# Nanobody recognition of a YgjP-like metallopeptidase domain

The target is a bacterial YgjP-like metallopeptidase domain-containing protein.

Target sequence: MSKWKDKYEFKKEVVKYADKLDVTFKRISVRPMSRKWASCSTDGNLNFNDELIEMDKKLGRYVIVHELLHFHYPNHGKLWKSLMRAYLGDYEKLEKQLKSISCR

Starting nanobody, numbered sequentially along the chain: EVQLQASGGGLVQPGGSLRLSCAASGIIVSVFENSWYRQAPGKQREVVATIGRNGITIYQDSVEGRFTISRDMAKNTVYLQMNSLKPEDTAVYFCNALETRYNDEEYWGQGTQVTVSS

The two are predicted to dock like this:
Amino acid sequence: MSKWKDKYEFKKEVVKYADKLDVTFKRISVRPMSRKWASCSTDGNLNFNDELIEMDKKLGRYVIVHELLHFHYPNHGKLWKSLMRAYLGDYEKLEKQLKSISCR
Amino acid sequence: EVQLQASGGGLVQPGGSLRLSCAASGIIVSVFENSWYRQAPGKQREVVATIGRNGITIYQDSVEGRFTISRDMAKNTVYLQMNSLKPEDTAVYFCNALETRYNDEEYWGQGTQVTVSS
Repeated sequence: MSKWKDKYEFKKEVVKYADKLDVTFKRISVRPMSRKWASCSTDGNLNFNDELIEMDKKLGRYVIVHELLHFHYPNHGKLWKSLMRAYLGDYEKLEKQLKSISCR
Repeated sequence: EVQLQASGGGLVQPGGSLRLSCAASGIIVSVFENSWYRQAPGKQREVVATIGRNGITIYQDSVEGRFTISRDMAKNTVYLQMNSLKPEDTAVYFCNALETRYNDEEYWGQGTQVTVSS
């Protein structure tokens, strides 16, 4: 099980995936959030729940790729699913694990 | 041969400003993820700012709002504008270029000293 060193390492991973997926946005924040793991404002501010920092990196990567792909694919269609699998492998396992963890 | 040359450090009073420059040769800076790190005496080296290939910027919490990373493609140079400097910003500052798409090649510049003191 690998863990994030800090919020900065997490943000760098977000930027790395954004580059690979040809996604851009205005700002990244890692902050306390209720009932959500991530969100994107209409102003292009991308937010991630800081609880992700304490989790296995694979769960954080799932949330990162999931959120970034929605910039191009607003729903979970075939292409979205194919890209999730290409970047994450068995992402459905990660999704299940994450749903078993209640965010506050 | 790849070289990153950091410059622009100096002695400033609290509240002052400095602009650091990292001139590159042997690479094109915009093809890389560029970062500034700093190392204070007796401390571990820490990252303070990063600009991705896509132009997205990240800042360490302690410098956000005061420091700005940017680059000039025509001059092949990465900048760190440091405003509202505090004594705790005193450190040797290093620039870094990281290849993130293909091979994780990493290049470091020599440090430039920033001292913030009354």

All structures and effects described here are computational predictions, evaluated at the binding interface, and none is measured.

## CDR2 and the neighbouring loops

The starting nanobody is the initial reference. The first variant combines G52->V and I56->Y in CDR2 with L98->Q in CDR3. G52 grazes the target's V15, I56 rests against its V15 and F25, and L98 just reaches its K12. Predicted affinity falls sharply. No reliable binding geometry emerges; the larger CDR2 side chains may crowd the interface, but no single mutation can be blamed.

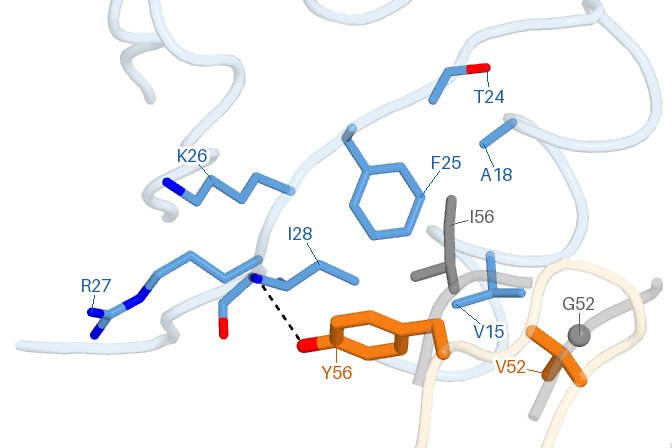
I56->Y and G52->V, with old side chains in gray, new ones in orange and target residues, including V15, A18 and F25, in blue. Here and below, any dashes link polar atoms that lie close in one sampled model; the text counts only contacts that most of the models share.

N54->R lengthens a CDR2 residue that lightly brushes the target's V15, A18, D19, V23 and T24. Predicted affinity holds steady, and the reference stands. The arginine forms a salt bridge with target D22, but the nanobody's R53 loses its own with target D19, so the changes may cancel.

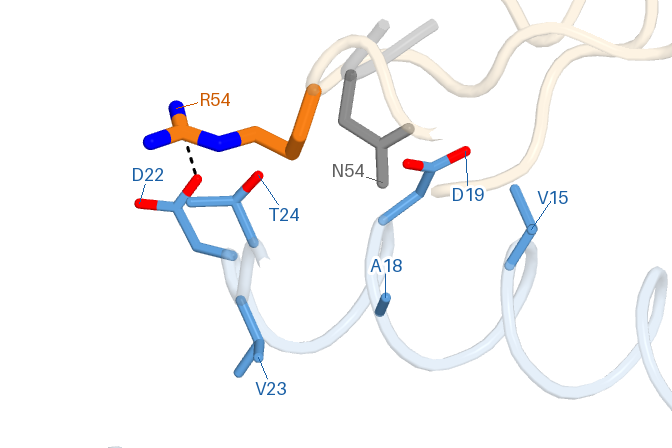
N54->R beside target D19, D22, V23 and T24.

In CDR1, F32->H accompanies E33->L. F32 has no lasting contact, while E33 forms a salt bridge with target K12. Predicted affinity rises, and this variant becomes the reference. L33 lies against target V15 and K16, and the nanobody's Y37 and N54 gain hydrogen bonds to target K12 and the V23 backbone, respectively. Covering valine and the hydrocarbon stem of lysine plausibly outweighs the lost ion pair, although H32, still out of contact, could contribute indirectly.

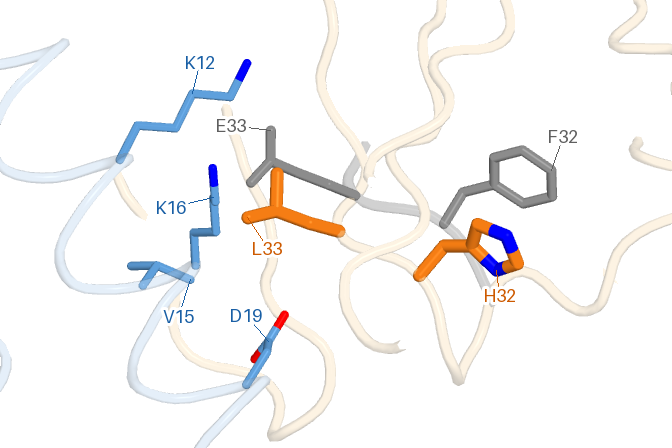
E33->L and F32->H, with target K12, V15, K16 and D19.

Y59->V shrinks a CDR2 residue that only skims target Y8. There is no appreciable change in predicted affinity, and the mutation is left behind. Valine is equally peripheral, and losing the hydrogen bond from the nanobody's I58 backbone to Y8 appears to cost little.

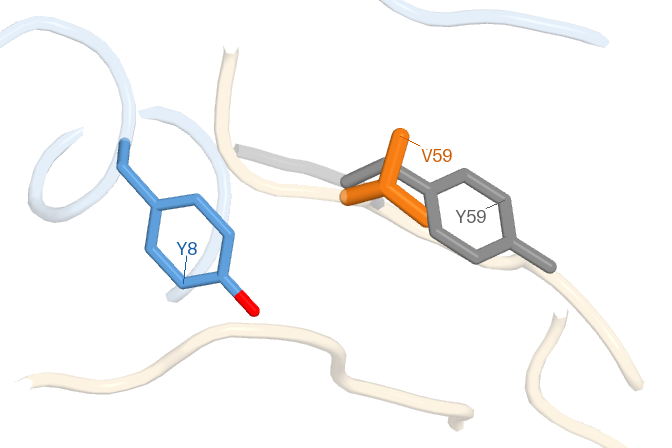
Y59->V near target Y8.

N54->L replaces an asparagine that now hydrogen-bonds to target T24 and the V23 backbone. Predicted affinity rises, making this the new reference. Leucine settles against the target's D22, V23 and T24 loop. It probably benefits from covering the loop's nonpolar atoms, whereas asparagine's hydrogen bonds largely replace ones it could make with water.

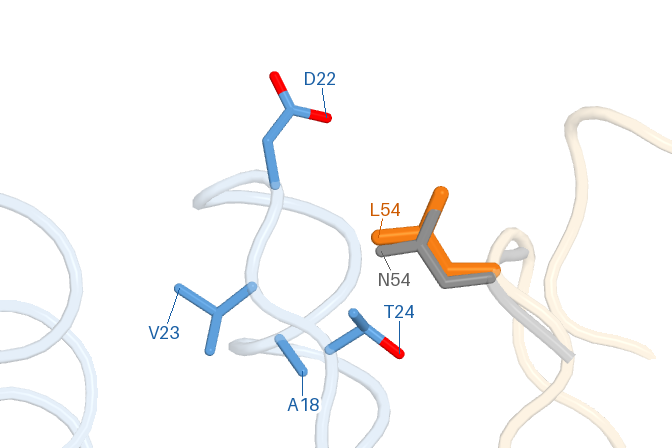
N54->L against target D22, V23 and T24.

## CDR3 and the flanks of the interface

The next variant joins L54->M to the CDR3 mutations T100->N and D104->E. L54 covers the target loop, T100 meets target D19 and bonds through its backbone to K20, and D104 pairs with target K16 and K20. Predicted affinity stays level, so none is retained. M54 keeps the loop contacts and adds backbone hydrogen bonds to target D19 and T24. N100 shifts toward K16, and E104 pairs only with K20. Each may be tolerated, or gains may mask losses.

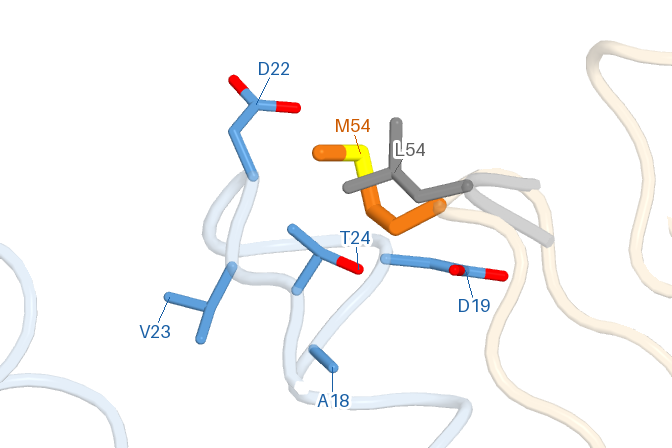
L54->M with target D19, D22, V23 and T24.

H32->F, Y102->F and E105->A alter CDR1 and CDR3 residues that have no persistent contact with the target. The reference remains, with predicted affinity essentially unchanged. The replacements also stay clear, which suggests that histidine at 32 is not essential.

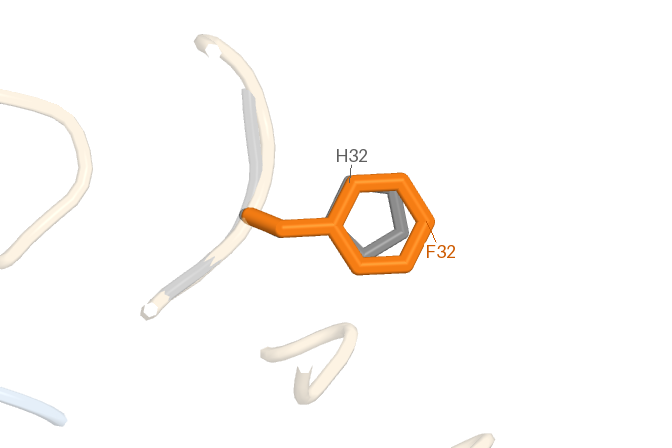
H32->F, with no target residue close enough to draw.

Y102->F alone removes a hydroxyl from a side chain that does not engage the target. Again predicted affinity hardly moves, and tyrosine stays. Phenylalanine finds no partner either.

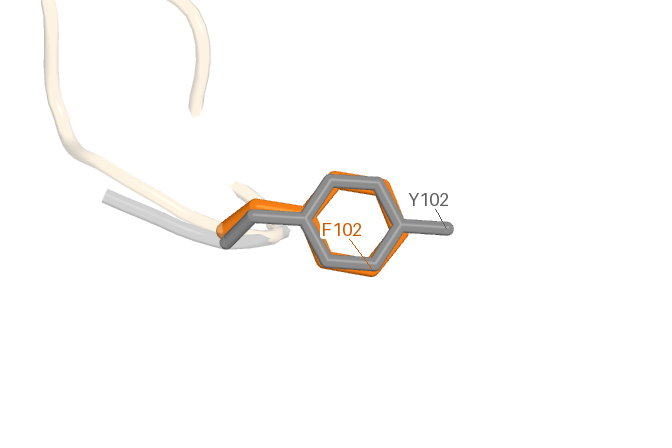
Y102->F, with no target residue within drawing range.

I56->W is paired with D104->E. I56 sits against target V15 and F25, and D104 forms salt bridges with target K16 and K20. Predicted affinity falls steeply. E104 preserves both bridges, but W56 trades V15 for T24, while the nanobody's L54 loses target V23 and its T100 loses target D19. Because E104 also appeared in a neutral variant, the likelier cause is the bulky indole displacing its neighbours.

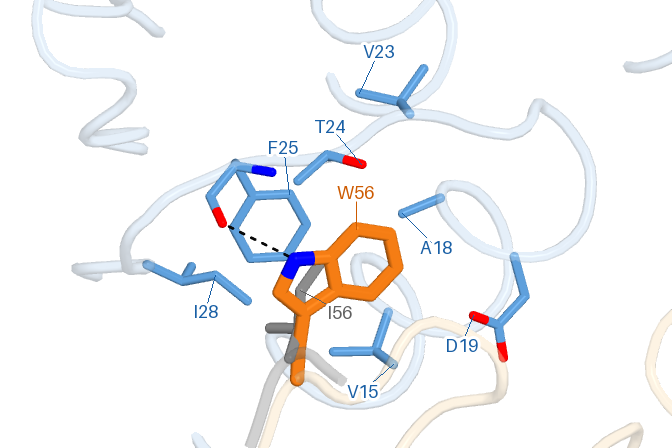
I56->W among target V15, V23, T24 and F25.

S35->T in CDR1 comes with I58->F and Y59->S in CDR2. S35 and Y59 graze target K12 and Y8, respectively, while I58 nestles among target Y8, K11, K12 and V15. Predicted affinity is comparable to that of the reference, which is kept. F58 holds those neighbours and reaches target I28, though without the backbone hydrogen bond to Y8; T35 and S59 stay marginal. This site seems to have room for a ring without clearly rewarding it.

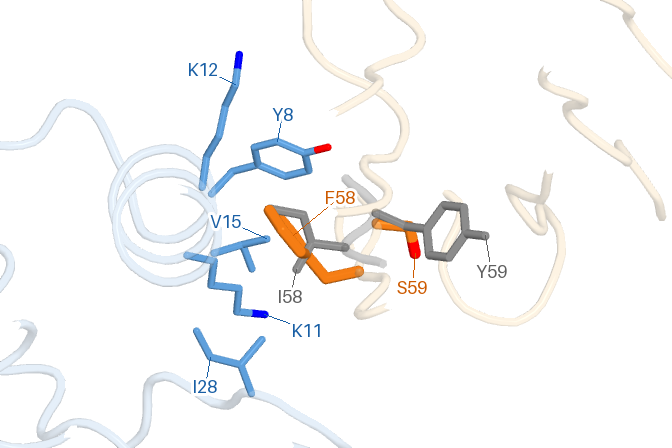
I58->F and Y59->S, with target Y8, K11, K12, V15 and I28.

R101->L removes a CDR3 charge at the fringe of target D19 and D22. Predicted affinity neither rises nor falls appreciably, so the reference is unchanged. Leucine only brushes target D19 and K20, and the arginine had no steady salt bridge to lose.

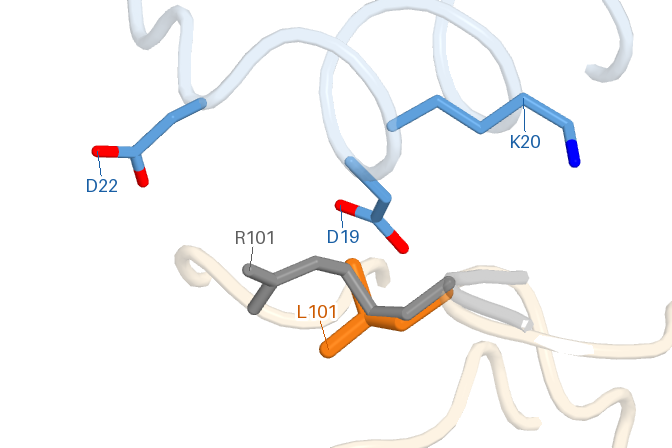
R101->L near target D19, K20 and D22.

R101->L is then combined with V31->E and N34->F, at CDR1 positions that lack stable target contacts. Predicted affinity rises, and all three mutations enter the reference. E31 and F34 remain out of contact and L101 stays peripheral, but the nanobody's T100 gains a hydrogen bond to target D19. Since R101->L alone is neutral, the CDR1 mutations probably contribute, perhaps by adjusting loop shape. Their own contacts do not explain the gain.

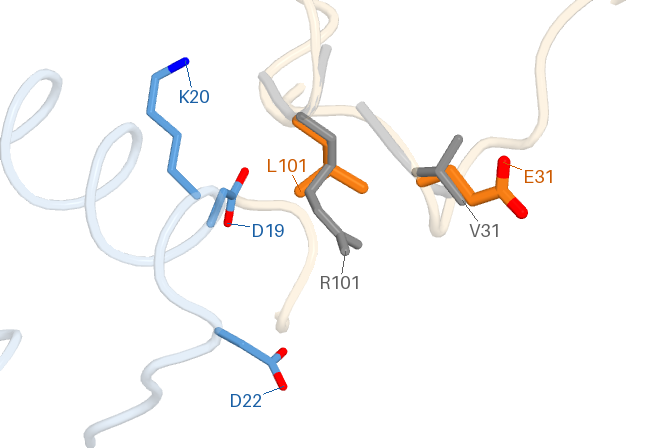
R101->L and V31->E, with target D19, K20 and D22.

H32->Y, E99->D and E105->A change CDR1 and CDR3 residues that make no regular contact. With predicted affinity about the same, none is carried forward. The new side chains do not engage the target either.

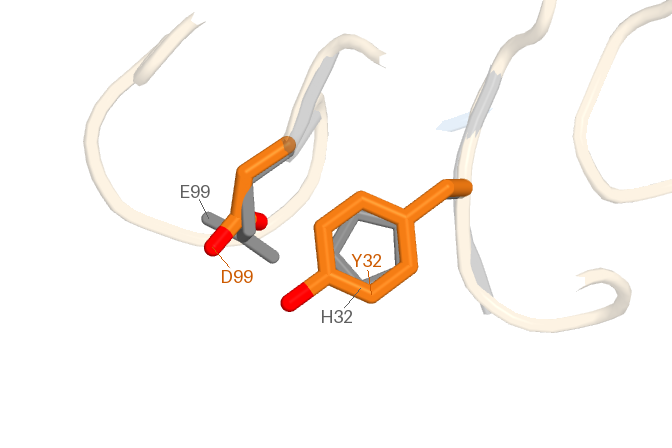
H32->Y and E99->D, with no target residue near enough to show.

## Around the target's helix and adjoining loop

Another variant brings together G52->D, L98->F and D104->E. G52 lies just within reach of target V15 and D19, L98 leans on target K16, and D104 pairs with target K20. A large fall in predicted affinity follows. The complex cannot be modelled with confidence. Aspartate would add bulk and negative charge close to D19, a plausible cause, though the larger F98 may also interfere.

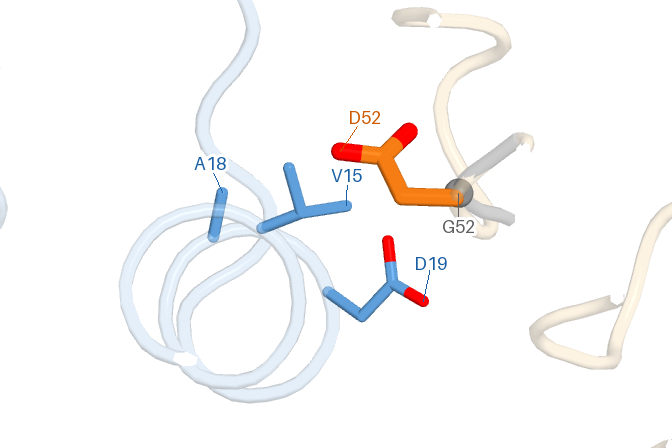
G52->D laid onto the reference's pose, beside target V15, A18 and D19.

L54->N and L101->R restore starting residues, alongside Y102->F. L54 covers target D22, V23 and T24, L101 skims target D19 and K20, and Y102 has no steady partner. Predicted affinity falls. N54 bonds to the V23 backbone and touches T24 but leaves D22, while R101 and F102 contribute little contact. Single mutations at 101 and 102 were neutral earlier, so the loss of leucine at 54 is the likely cause.

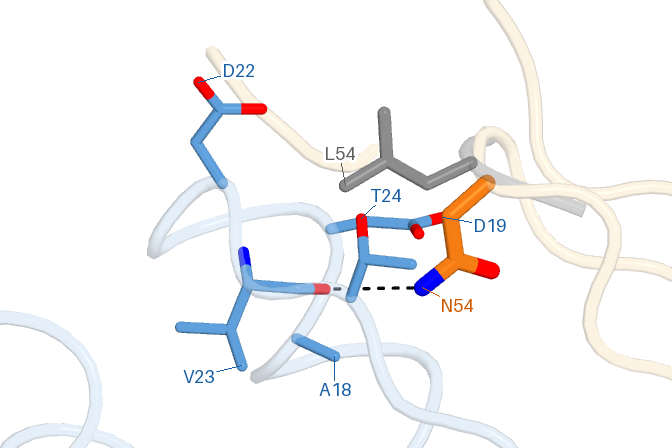
L54->N beside target D22, V23 and T24.

L54->F and D104->M alter the contact with that same target loop and the salt bridge to target K20. Here too predicted affinity falls. F54 touches D22 and T24 but misses V23, and M104 scarcely reaches K20. The backbone hydrogen bond to K20 passes from the nanobody's T100 to its L101. A poorer fit for the ring, the missing charge pair or both could account for the decline.

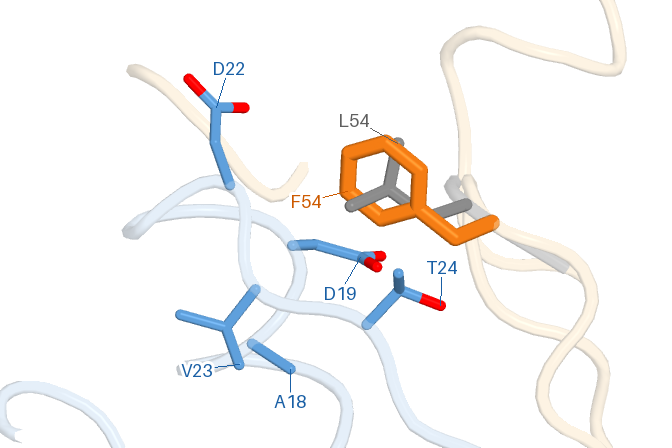
L54->F with target D22, V23 and T24.

S35->R, G52->R and L101->R place arginines at lightly touching positions: S35 near target K12, G52 near target V15 and D19, and L101 near target D19 and K20. Predicted affinity falls markedly. R35 bonds to the K12 backbone, R52 forms a salt bridge with D19 and bonds to the target backbone at A18 and V23, and R101 disengages. However, the nanobody shifts: L33 leaves target V15, and V47 and the T50 backbone lose target Y8. The new bonds apparently cannot repay the disruption needed to fit long side chains at 35 and 52.

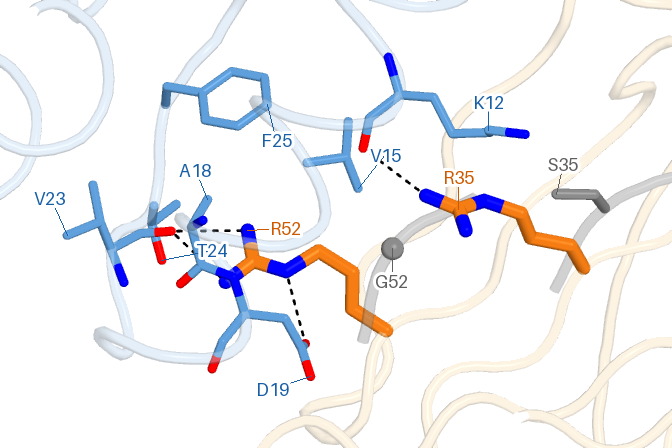
G52->R and S35->R, with target K12, V15, A18, D19 and V23.

T50->Y, L54->Y and Y59->W enlarge CDR2 side chains. T50 hydrogen-bonds to target Y8, L54 covers the target loop, and Y59 grazes Y8. The result is a large fall in predicted affinity. Y50 bonds to the target backbone at Y8 and K12, Y54 bonds to target D22 but misses V23, and W59 remains marginal. The nanobody's I58 loses Y8 and K12, and its T100 loses the hydrogen bond to target D19. Y50 may be intruding on I58's site, though its effect is not isolated.

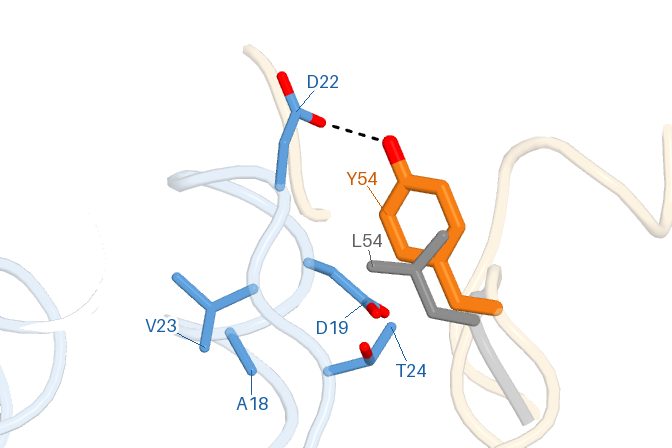
L54->Y beside target D22, V23 and T24.

## The assembled interface

The best design carries V31->E, F32->H, E33->L, N34->F, N54->L and R101->L. Its predicted affinity is far above that of the starting nanobody, and its interface is modelled with confidence.

Final nanobody: EVQLQASGGGLVQPGGSLRLSCAASGIIVSEHLFSWYRQAPGKQREVVATIGRLGITIYQDSVEGRFTISRDMAKNTVYLQMNSLKPEDTAVYFCNALETLYNDEEYWGQGTQVTVSS

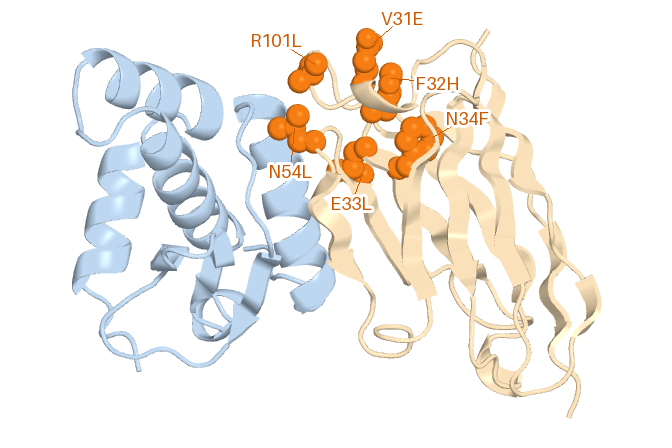
The final complex, with the target in pale blue, the nanobody in pale orange and side chains that differ from the start as orange spheres.

The predictions favor moderately sized nonpolar side chains along the target's helix and adjoining loop. The nanobody's L33 and L98 cover target K16, with L33 also meeting V15. Its I58 lies among target Y8, K11, K12 and V15, and its I56 meets target F25. Leucine at 54, against target D22, V23 and T24, is the only improvement isolated by a single mutation.

Polar contacts in the model surround this core. The nanobody's T50 and A49 backbone hydrogen-bond to target Y8, which V47 and Q60 also flank, and its Y37 bonds to target K12. Its R53 and T100 engage target D19, R53 pairs with target D22, and an acidic residue at 104 pairs with target K20. E31 and F34 are worth retaining together with L101, although their role is unexplained. Nanobody positions 32, 102 and 105 appear tolerant.

The predictions also favor keeping glycine at 52 and avoiding large rings at 50, 54 and 56 or arginine at 35, with the caution that those substitutions were all made alongside others. On this target, an added hydrogen bond or salt bridge is not expected to raise affinity if the side chain that makes it displaces the existing fit.